# Fitting a nanobody to a DUF4878 protein

A tryptophan sits on a helix of the target, a DUF4878 domain-containing protein from Bacteroidota. The starting nanobody lays its CDR3 loop against this ring, while CDR1 meets the same helix and CDR2 lies by the target's C-terminal tail.

Target sequence: MKRTFILSLSLLMILACNDASSGYAKAEDAEEAGREFIRASLDGDYDKAKFFLYEDTTNTNLTLLDRWKRDYNSLSEEDKVGYKNASITALNILPVNDSIVNYTYTNTFKQKDTTTLKIVQIRGEWLVDFKDLH

Starting nanobody: DVQLVESGGGVVQPGGSLRLSCVASGYTGSIAGMGWYRQAPGKEREKVAHIISSGIAYYADSAKGRFTISRDESKNTVYLQMNSLRPEDTAAYYCRATLLVFLIAYWGQGTLVTVSS

Predicted starting complex, target first:
């Protein structure tokens, strides 16, 4: 009886890891969308950030992401390493309504203040509305 | 290092107007958004208004209809036009800016606004 429970738990852990390695999965909620986008921004990972980006009809968010990429590429290697090693601390995840969440967070590298991202649900998918960064 | 320098504070009578300015310098890359916060004696710091990179402005309820935030990107400057000032608007006013890369925010030193009858 004890052996059966241990095997079941180990198998679930392995399957979860494999799903993460094959590509990007849609976020299950606003917390995941925000966290994955922030991780991508700290890592300089344009493709991952774009996956979690709300692509609005005016292309404002994509234009900002392209500018972000250029700004990131101009940073020193020391700063890039510092941000890649930083952790994310979520301080407040506040539903505004059923389709909008404000994600307030900080990171452990420079630890100066908080930033708020707007997370929107579009056709069942949670995405970052990057132009609302503040 | 990034610097935010506020100006335009002062003493004004109720019903008067002031225009605050904040100039950002010393940053690398792009500013994603800028805003104004205030802290009255014995109170917590509160948001007054902010403006994002697209030019959209957001206001706290206490500021709506009386205050206007605007940005001059060519001068890296954000303004707060404060009209119909009331004694409860008395506070230290702080500029805040968020950089696009790494999403880091910076604060200014503050400028005092006193509305006295």
């Amino acid at each position: 009886m004890k052996r059966t429970f241990i095997l079941s738990l180990s198998l679930l852990m392995i399957l979860a890891c494999n799903d993460a390695s094959s590509g990007y999965a849609k976020a299950e909620d606003a917390e995941e969308a925000g966290r994955e986008f922030i991780r991508a921004s700290l890592d300089g990972d344009y493709d991952k950030a774009k996956f979690f980006l709300y692509e609005d009809t005016t292309n404002t968010n994509l234009t900002l992401l392209d500018r972000w990429k250029r700004d990131y590429n101009s940073l020193s290697e020391e700063d890039k390493v510092g941000y890649k090693n930083a952790s994310i601390t979520a301080l407040n995840i506040l539903p505004v309504n059923d389709s909008i969440v404000n994600y307030t967070y900080t990171n452990t590298f420079k630890q100066k203040d908080t930033t708020t991202l707007k997370i929107v649900q579009i056709r069942g998918e949670w995405l970052v509305d990057f132009k609302d960064l503040h | 290092d990034v610097q935010l320098v506020e100006s335009g504070g002062g003493v004004v009578q109720p019903g008067g107007s002031l225009r605050l300015s904040c100039v950002a310098s010393g940053y690398t890359g792009s500013i994603a958004g800028m805003g104004w916060y205030r802290q009255a004696p014995g109170k917590e710091r509160e948001k007054v208004a902010h403006i994002i990179s697209s030019g959209i402005a957001y206001y706290a309820d206490s500021a709506k209809g009386r205050f206007t935030i605007s940005r001059d990107e060519s001068k890296n400057t954000v303004y707060l036009q404060m009209n119909s000032l009331r004694p409860e608007d008395t506070a230290a006013y702080y500029c805040r800016a968020t950089l696009l890369v790494f999403l880091i925010a910076y604060w200014g030193q503050g400028t005092l606004v006193t509305v006295s009858s």

Every structure and binding change here is a computer prediction, not a measurement. Residues are numbered sequentially along each chain, not by an antibody scheme. Edits are always to the binder, and each variant is compared with the reference, the best design so far.

## CDR1 and the CDR3 loop

Problem: Binder A32 rests on target L133, F102 on target L42, Y72, L75 and Y83, and L103 on target Y105, T115 and L133. Suppose A32→P/F102→L/L103→P were present. Would the model predict a poorer binder?

Solution: Yes, a far poorer one, with no reliable placement. Proline has no backbone NH and restricts the chain, so it may disrupt the backbone hydrogen bond from binder 103 to target T115, though any of the edits could be responsible.

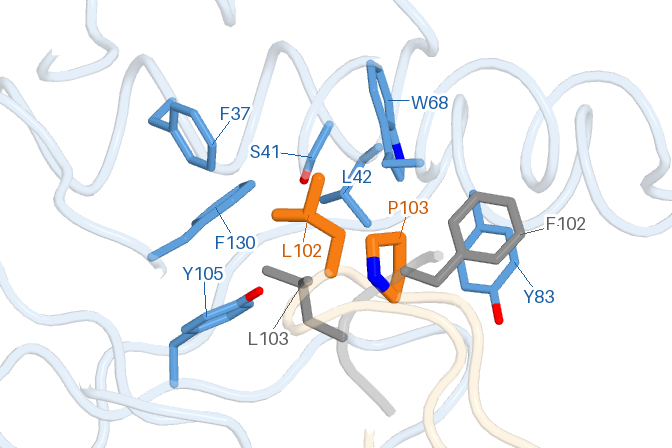
F102→L/L103→P near target S41, Y83 and Y105, with old side chains gray, new ones orange and target residues blue. Here and below, any dashes link polar atoms that lie close in one sampled model; some don't hold up in repeat predictions, and the text doesn't count them.

Problem: Binder S30 touches target R67 and hydrogen-bonds to target D71, while A32 meets target L133. Relative to the reference, is the S30→N/A32→G variant predicted to bind more tightly or more loosely?

Solution: More tightly in the model, and it becomes the reference. N30 keeps the hydrogen bonding and also lies against target D71. G32 nearly leaves target L133, but binder G33 now bonds to that residue backbone to backbone. The longer amide or the closer backbone could explain the gain.

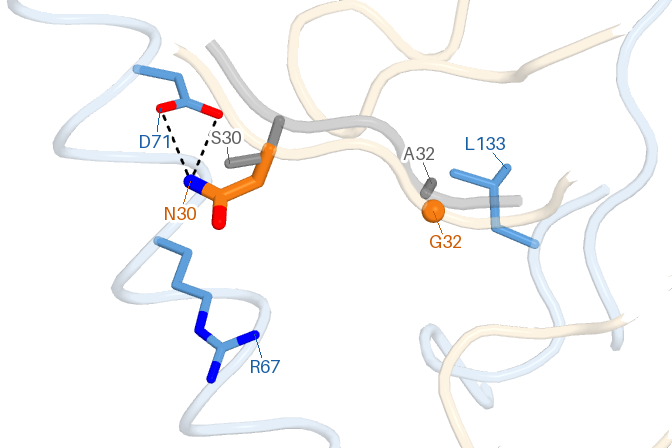
S30→N/A32→G with target R67, D71 and L133.

Problem: Binder N30 holds target R67 and D71, R96 bonds to the backbone of target T114, and T98 rests on target L133 and H134. With N30→Y/R96→T/T98→K, is predicted binding tightened or loosened?

Solution: Greatly loosened, by the look of it. The binder shifts, Y30 lacks the side-chain bond to target D71, and T96 makes no lasting contact. K98 reaches target T114 and T115, apparently too little compensation.

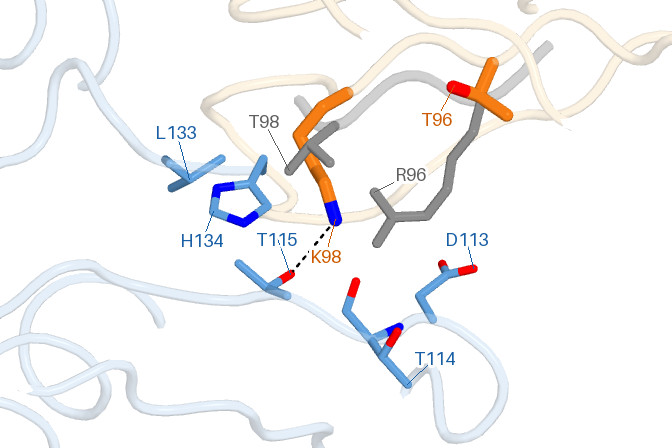
T98→K/R96→T with target D113, T114, T115 and H134.

Problem: Binder G33 bonds to the backbone of target L133, F102 lies by target Y72 and Y83, and L103 nestles among target F37, S41, Y105 and F130. Suppose G33→I/F102→W/L103→F were present. Would predicted binding suffer?

Solution: Yes, badly, and the model cannot settle on a complex. Every edit adds bulk at a close contact, so crowding is a plausible cause.

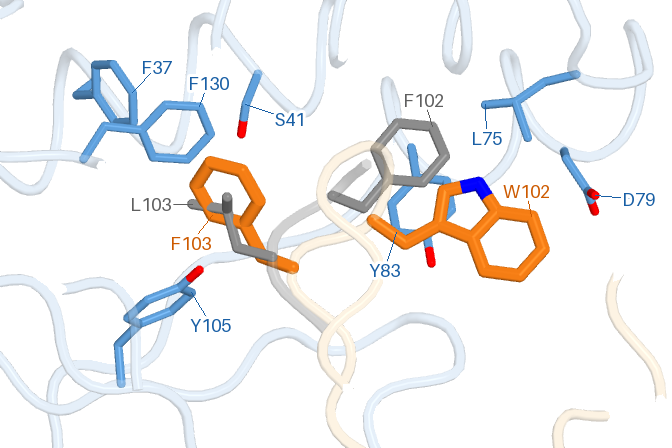
L103→F/F102→W among target F37, S41, Y83 and Y105.

Problem: Binder Y58 grazes target D132, and F102 and L103 occupy the same largely hydrophobic patches. Is the Y58→L/F102→P/L103→V variant a tighter or a looser binder in the model?

Solution: Far looser, with no trustworthy predicted pose. Proline beside a β-branched valine may distort the loop, so keeping the residues hydrophobic seems insufficient.

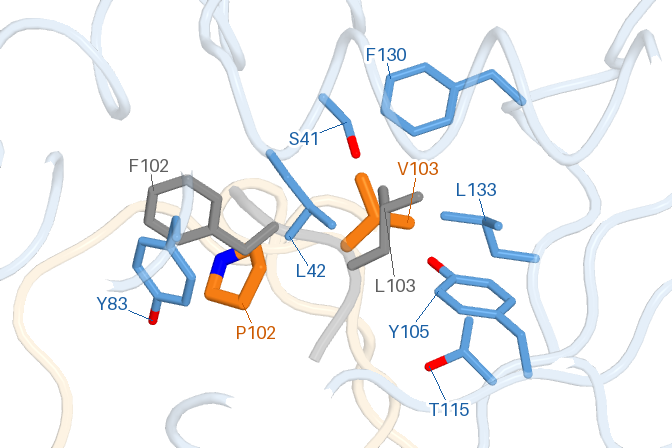
L103→V/F102→P near target L42, Y83, Y105 and T115.

## CDR2 and the tip of CDR3

Problem: Binder S53, in CDR2, leans on target L64. With S53→A, is computed binding tightened or loosened?

Solution: Seemingly neither, so the reference stays. Alanine keeps the contact with target L64, which suggests that the serine hydroxyl contributes little.

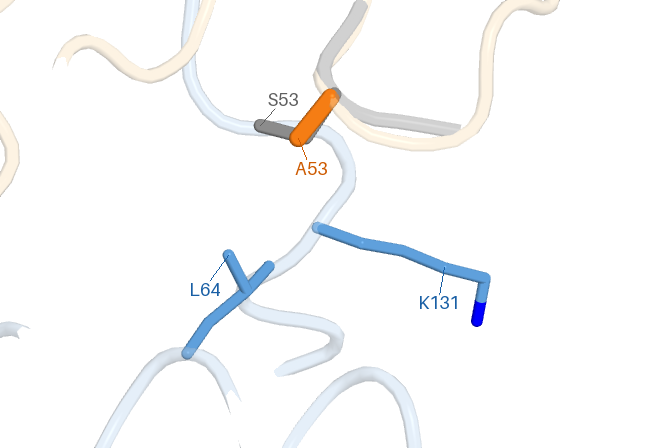
S53→A beside target L64 and K131.

Problem: Binder R96 bonds to the backbone of target T114, F102 sits by target Y83, and I104 touches target Q111. Suppose R96→S/F102→Q/I104→R were present. Would a poorer binder be expected?

Solution: Yes, the prediction is far poorer and gives no dependable pose. Serine lacks arginine's reach, and the new arginine might be repelled by target K110, but neither idea is tested alone.

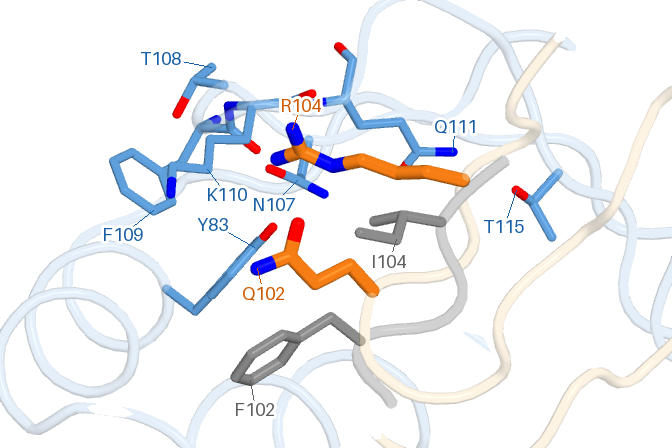
F102→Q/I104→R, laid onto the earlier design's pose, near target Y83, K110 and Q111.

Problem: The ring of binder F102 contacts target L42, Y72, L75 and Y83. Relative to the reference, is the F102→G variant predicted to be tighter or looser?

Solution: Tighter in the model, and the edit is kept. The G102 backbone hydrogen-bonds to target Y105 and N107. Binder V101 trades target Y72 for Y83, and L103 reaches target I38. Removing the ring probably lets the loop settle against the target's strands, so a well-surrounded side chain is not necessarily a helpful one.

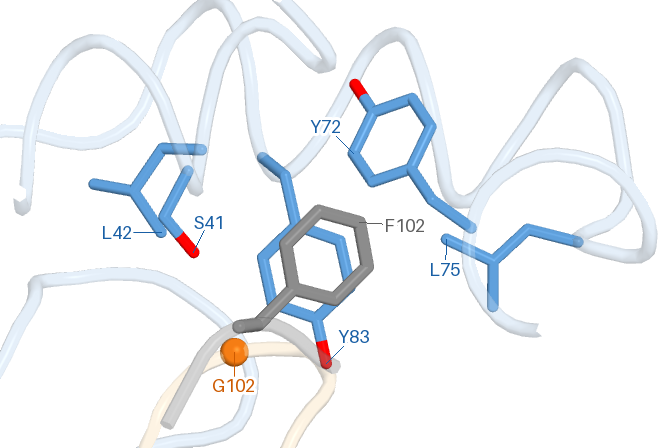
F102→G with target L42, Y72, L75 and Y83.

Problem: Binder T98 touches target T115, L133 and H134, while G102 bonds to target Y105 and N107. With T98→S/G102→M, does modelled binding tighten or loosen?

Solution: It appears to loosen sharply. S98 keeps only target L133. M102 touches target Y83 but lacks glycine's backbone bonds, and binder V101 moves back to target Y72. A side chain at 102 seems to undo the settled loop, although the edit at 98 may share the blame.

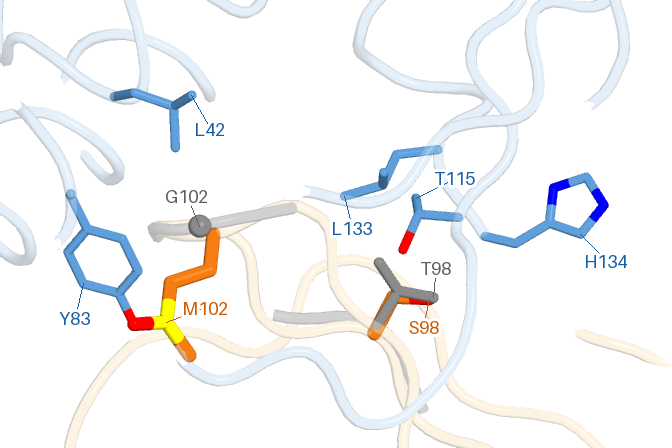
G102→M/T98→S near target Y83, T115, L133 and H134.

## The target's pocket and tail

Problem: Binder I52 contacts target K131 and D132, and S53 meets target L64 and the K131 backbone. Binder L103 sits in a pocket among target I38, Y105, F130 and L133. Suppose I52→T/S53→A/L103→Q were present. Would predicted binding be poorer?

Solution: No, it is predicted to be better, and all the edits carry forward. Q103 hydrogen-bonds to target S41 and Y105 while still touching F130 and L133. T52 retains target D132, and A53 retains L64. The pocket offers hydroxyls that an amide can use and leucine's side chain cannot, a likely but not isolated source of the gain.

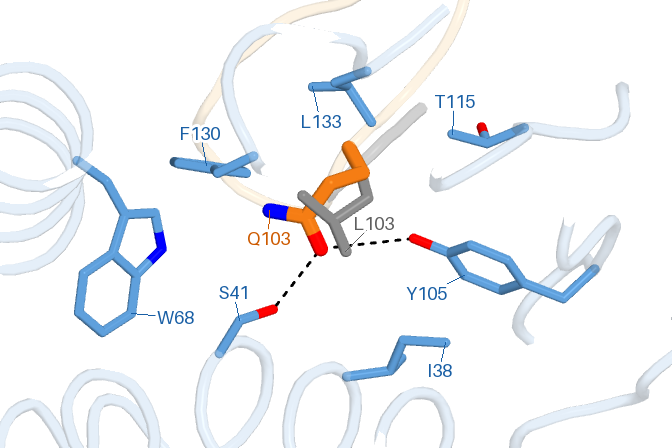
L103→Q with target S41, Y105, F130 and L133.

Problem: Binder N30 holds target R67 and D71, T52 touches target D132, and Q103 bonds to target S41 and Y105. Is the N30→S/T52→I/Q103→L variant computed to be tighter or looser than the reference?

Solution: Looser in the prediction. S30 still bonds to target D71 but leaves R67, and I52 regains target K131. L103 fills the pocket without side-chain hydrogen bonds. This supports glutamine there, though the edits again come as a set.

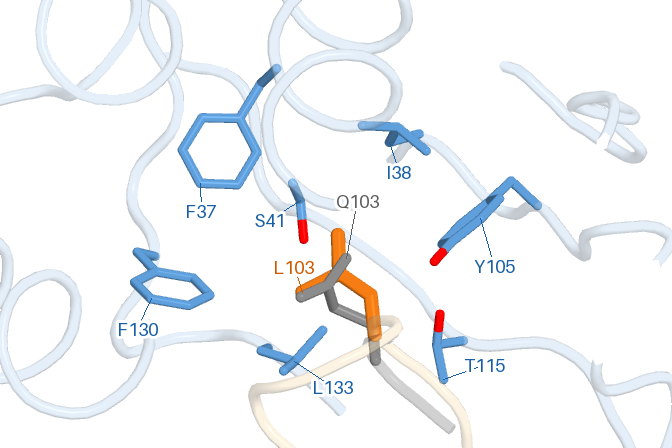
Q103→L among target I38, S41, Y105 and F130.

## The flanks of the interface

Problem: Binder T98 rests on target L133, G102 now only skims target L42, Y83 and N107, and I104 contacts target Y83, K110 and Q111. With T98→V/G102→T/I104→L, is predicted binding tightened or loosened?

Solution: Loosened, it seems. V98 adds target T115 and H134, T102 makes little contact, and L104 moves to target T106 and K112. Binder R96 loses a salt bridge to target D113, so the rearranged loop may give up more than it gains.

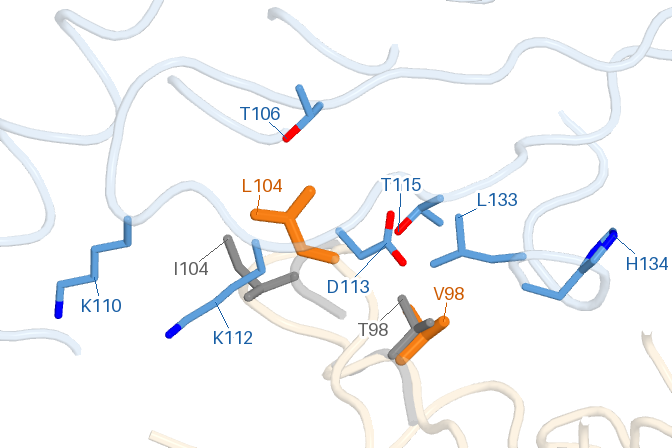
I104→L/T98→V near target T106, K112, D113 and L133.

Problem: Binder G29 brushes target D71, S54 brushes target T60 and K131, and I104 lies against target Y83, K110 and Q111. Suppose G29→V/S54→D/I104→W were present. Would the model predict a poorer binder?

Solution: Yes, a much poorer one. D54 meets target K131, but W104 keeps only target K110 and V29 finds no stable partner. The binder shifts and its N30 loses target R67 and D71, perhaps because the added bulk pushes it out of place.

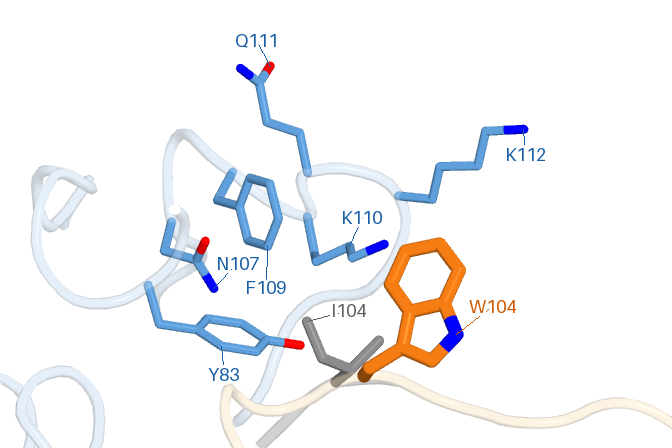
I104→W near target Y83, K110 and Q111.

Problem: Binder T52 touches target D132, while Y58 and L99 only graze target D132 and L133, respectively. Is the T52→G/Y58→F/L99→M variant expected to bind more tightly or more loosely?

Solution: Far more loosely in the model, which finds no convincing pose. These modest contacts do not explain so large a loss.

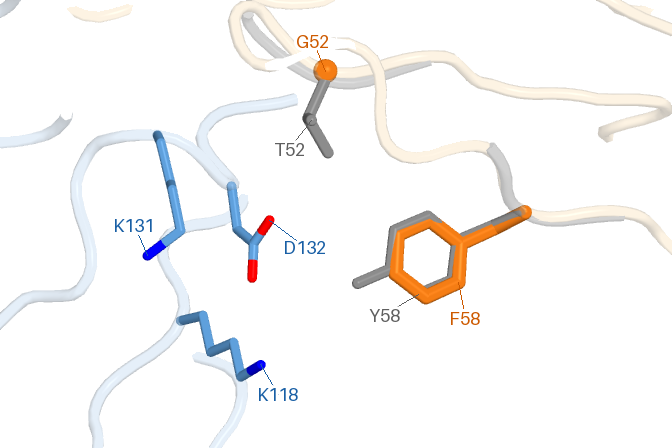
Y58→F/T52→G, laid onto the earlier design's pose, near target K131 and D132.

## The helical face and its surroundings

Problem: Binder S54 lies lightly against target T60 and K131, and V101 fits among target D71, Y72, L75 and Y83. With S54→Q/V101→L, is computed binding tightened or loosened?

Solution: Apparently much loosened, and the placement becomes uncertain. Both side chains grow, so either the valine's niche or the CDR2 edge may lack room.

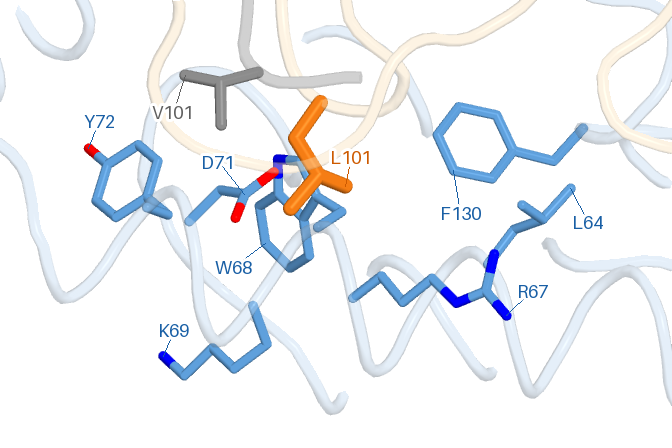
V101→L, laid onto the earlier design's pose, near target W68, D71 and Y72.

Problem: Binder N30 holds target R67 and D71, G102 lies close to target N107, and I104 touches target Y83, K110 and Q111. Suppose N30→Q/G102→N/I104→Q were present. Would predicted binding be poorer?

Solution: Yes, the prediction is far poorer, and the binder docks differently. Q30 and Q104 have no consistent partners, and N102 only brushes target E36. Amides presumably help only where their length and position suit a partner.

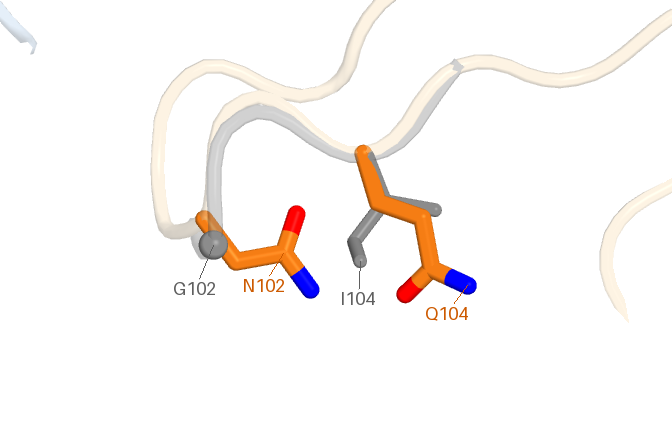
I104→Q/G102→N, with the old binder laid onto the new pose and no target residue close enough to draw.

Problem: Binder G32 has no lasting contact, S54 skims target T60 and K131, and I104 meets target Y83, K110 and Q111. Relative to the reference, is the G32→A/S54→G/I104→V variant predicted to be tighter or looser?

Solution: Tighter in the model, and it becomes the reference. A32 regains target L133, V104 keeps target Y83 and K110, and both G54 and binder T52 bond to the backbone of target K131. Binder D1 gains a salt bridge to target K110, and binder K47 a hydrogen bond to target H134. Smaller residues at 54 and 104 may allow a closer fit.

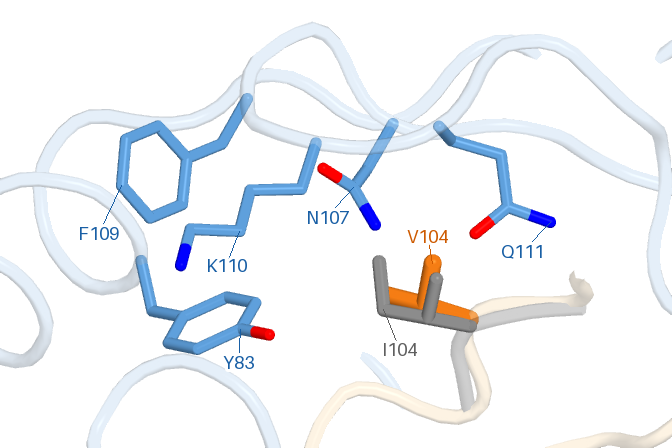
I104→V with target Y83, K110 and Q111.

Problem: Binder L100 lies against target R67, W68 and F130. With L100→T, is modelled binding tightened or loosened?

Solution: Greatly loosened, by the look of it. T100 touches target L64 and W68 and hydrogen-bonds to D71, but leaves R67 and F130. Binder N30 loses target R67 and its backbone bond to D71, and binder D1 loses its salt bridge. A new hydrogen bond seems a poor exchange for leucine's hydrophobic reach.

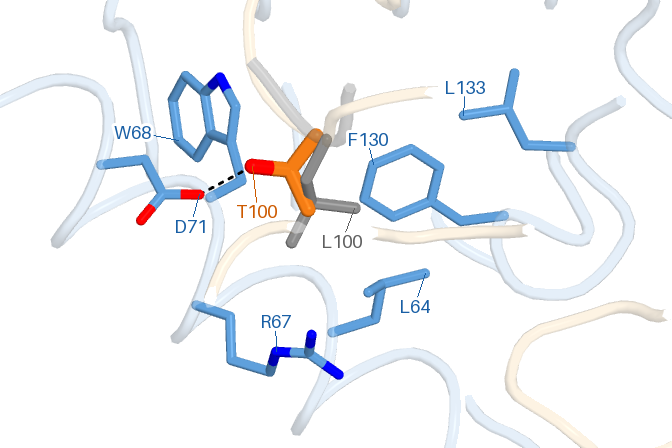
L100→T with target R67, W68, D71 and F130.

## What the target wants

The best design is the reference formed by G32→A/S54→G/I104→V. It differs from the start by S30→N/I52→T/S53→A/S54→G/F102→G/L103→Q/I104→V and is predicted to bind far better, with a confidently modelled interface.

Final sequence: DVQLVESGGGVVQPGGSLRLSCVASGYTGNIAGMGWYRQAPGKEREKVAHITAGGIAYYADSAKGRFTISRDESKNTVYLQMNSLRPEDTAAYYCRATLLVGQVAYWGQGTLVTVSS

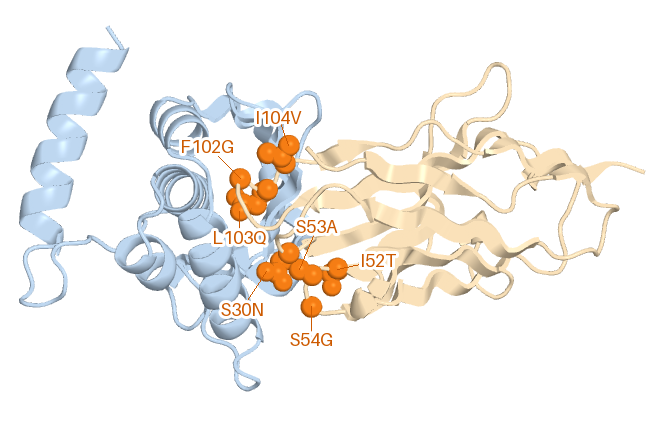
The whole final complex, with the target pale blue, the binder pale orange and side chains that differ from the start as orange spheres.

The predictions favor a closely fitted CDR3. The clearest evidence, from edits made alone, is for leucine at binder 100, against target W68 and F130, and glycine at binder 102. Grouped edits suggest valine at binder 101 and 104, flanking target Y83, and glutamine at binder 103, bonding to target S41 and Y105.

Around that core, the favored design has asparagine at binder 30 for target D71, arginine at 96 for target D113 and threonine at 98 for the target's tail. Small residues at binder 52 to 54 lie along the backbone of that tail.

The predictions argue against a short polar residue at binder 100 or a side chain at 102. Less certainly, they disfavor proline at the CDR3 tip, extra bulk at binder 101, 103 or 104, and giving up the arginine at 96.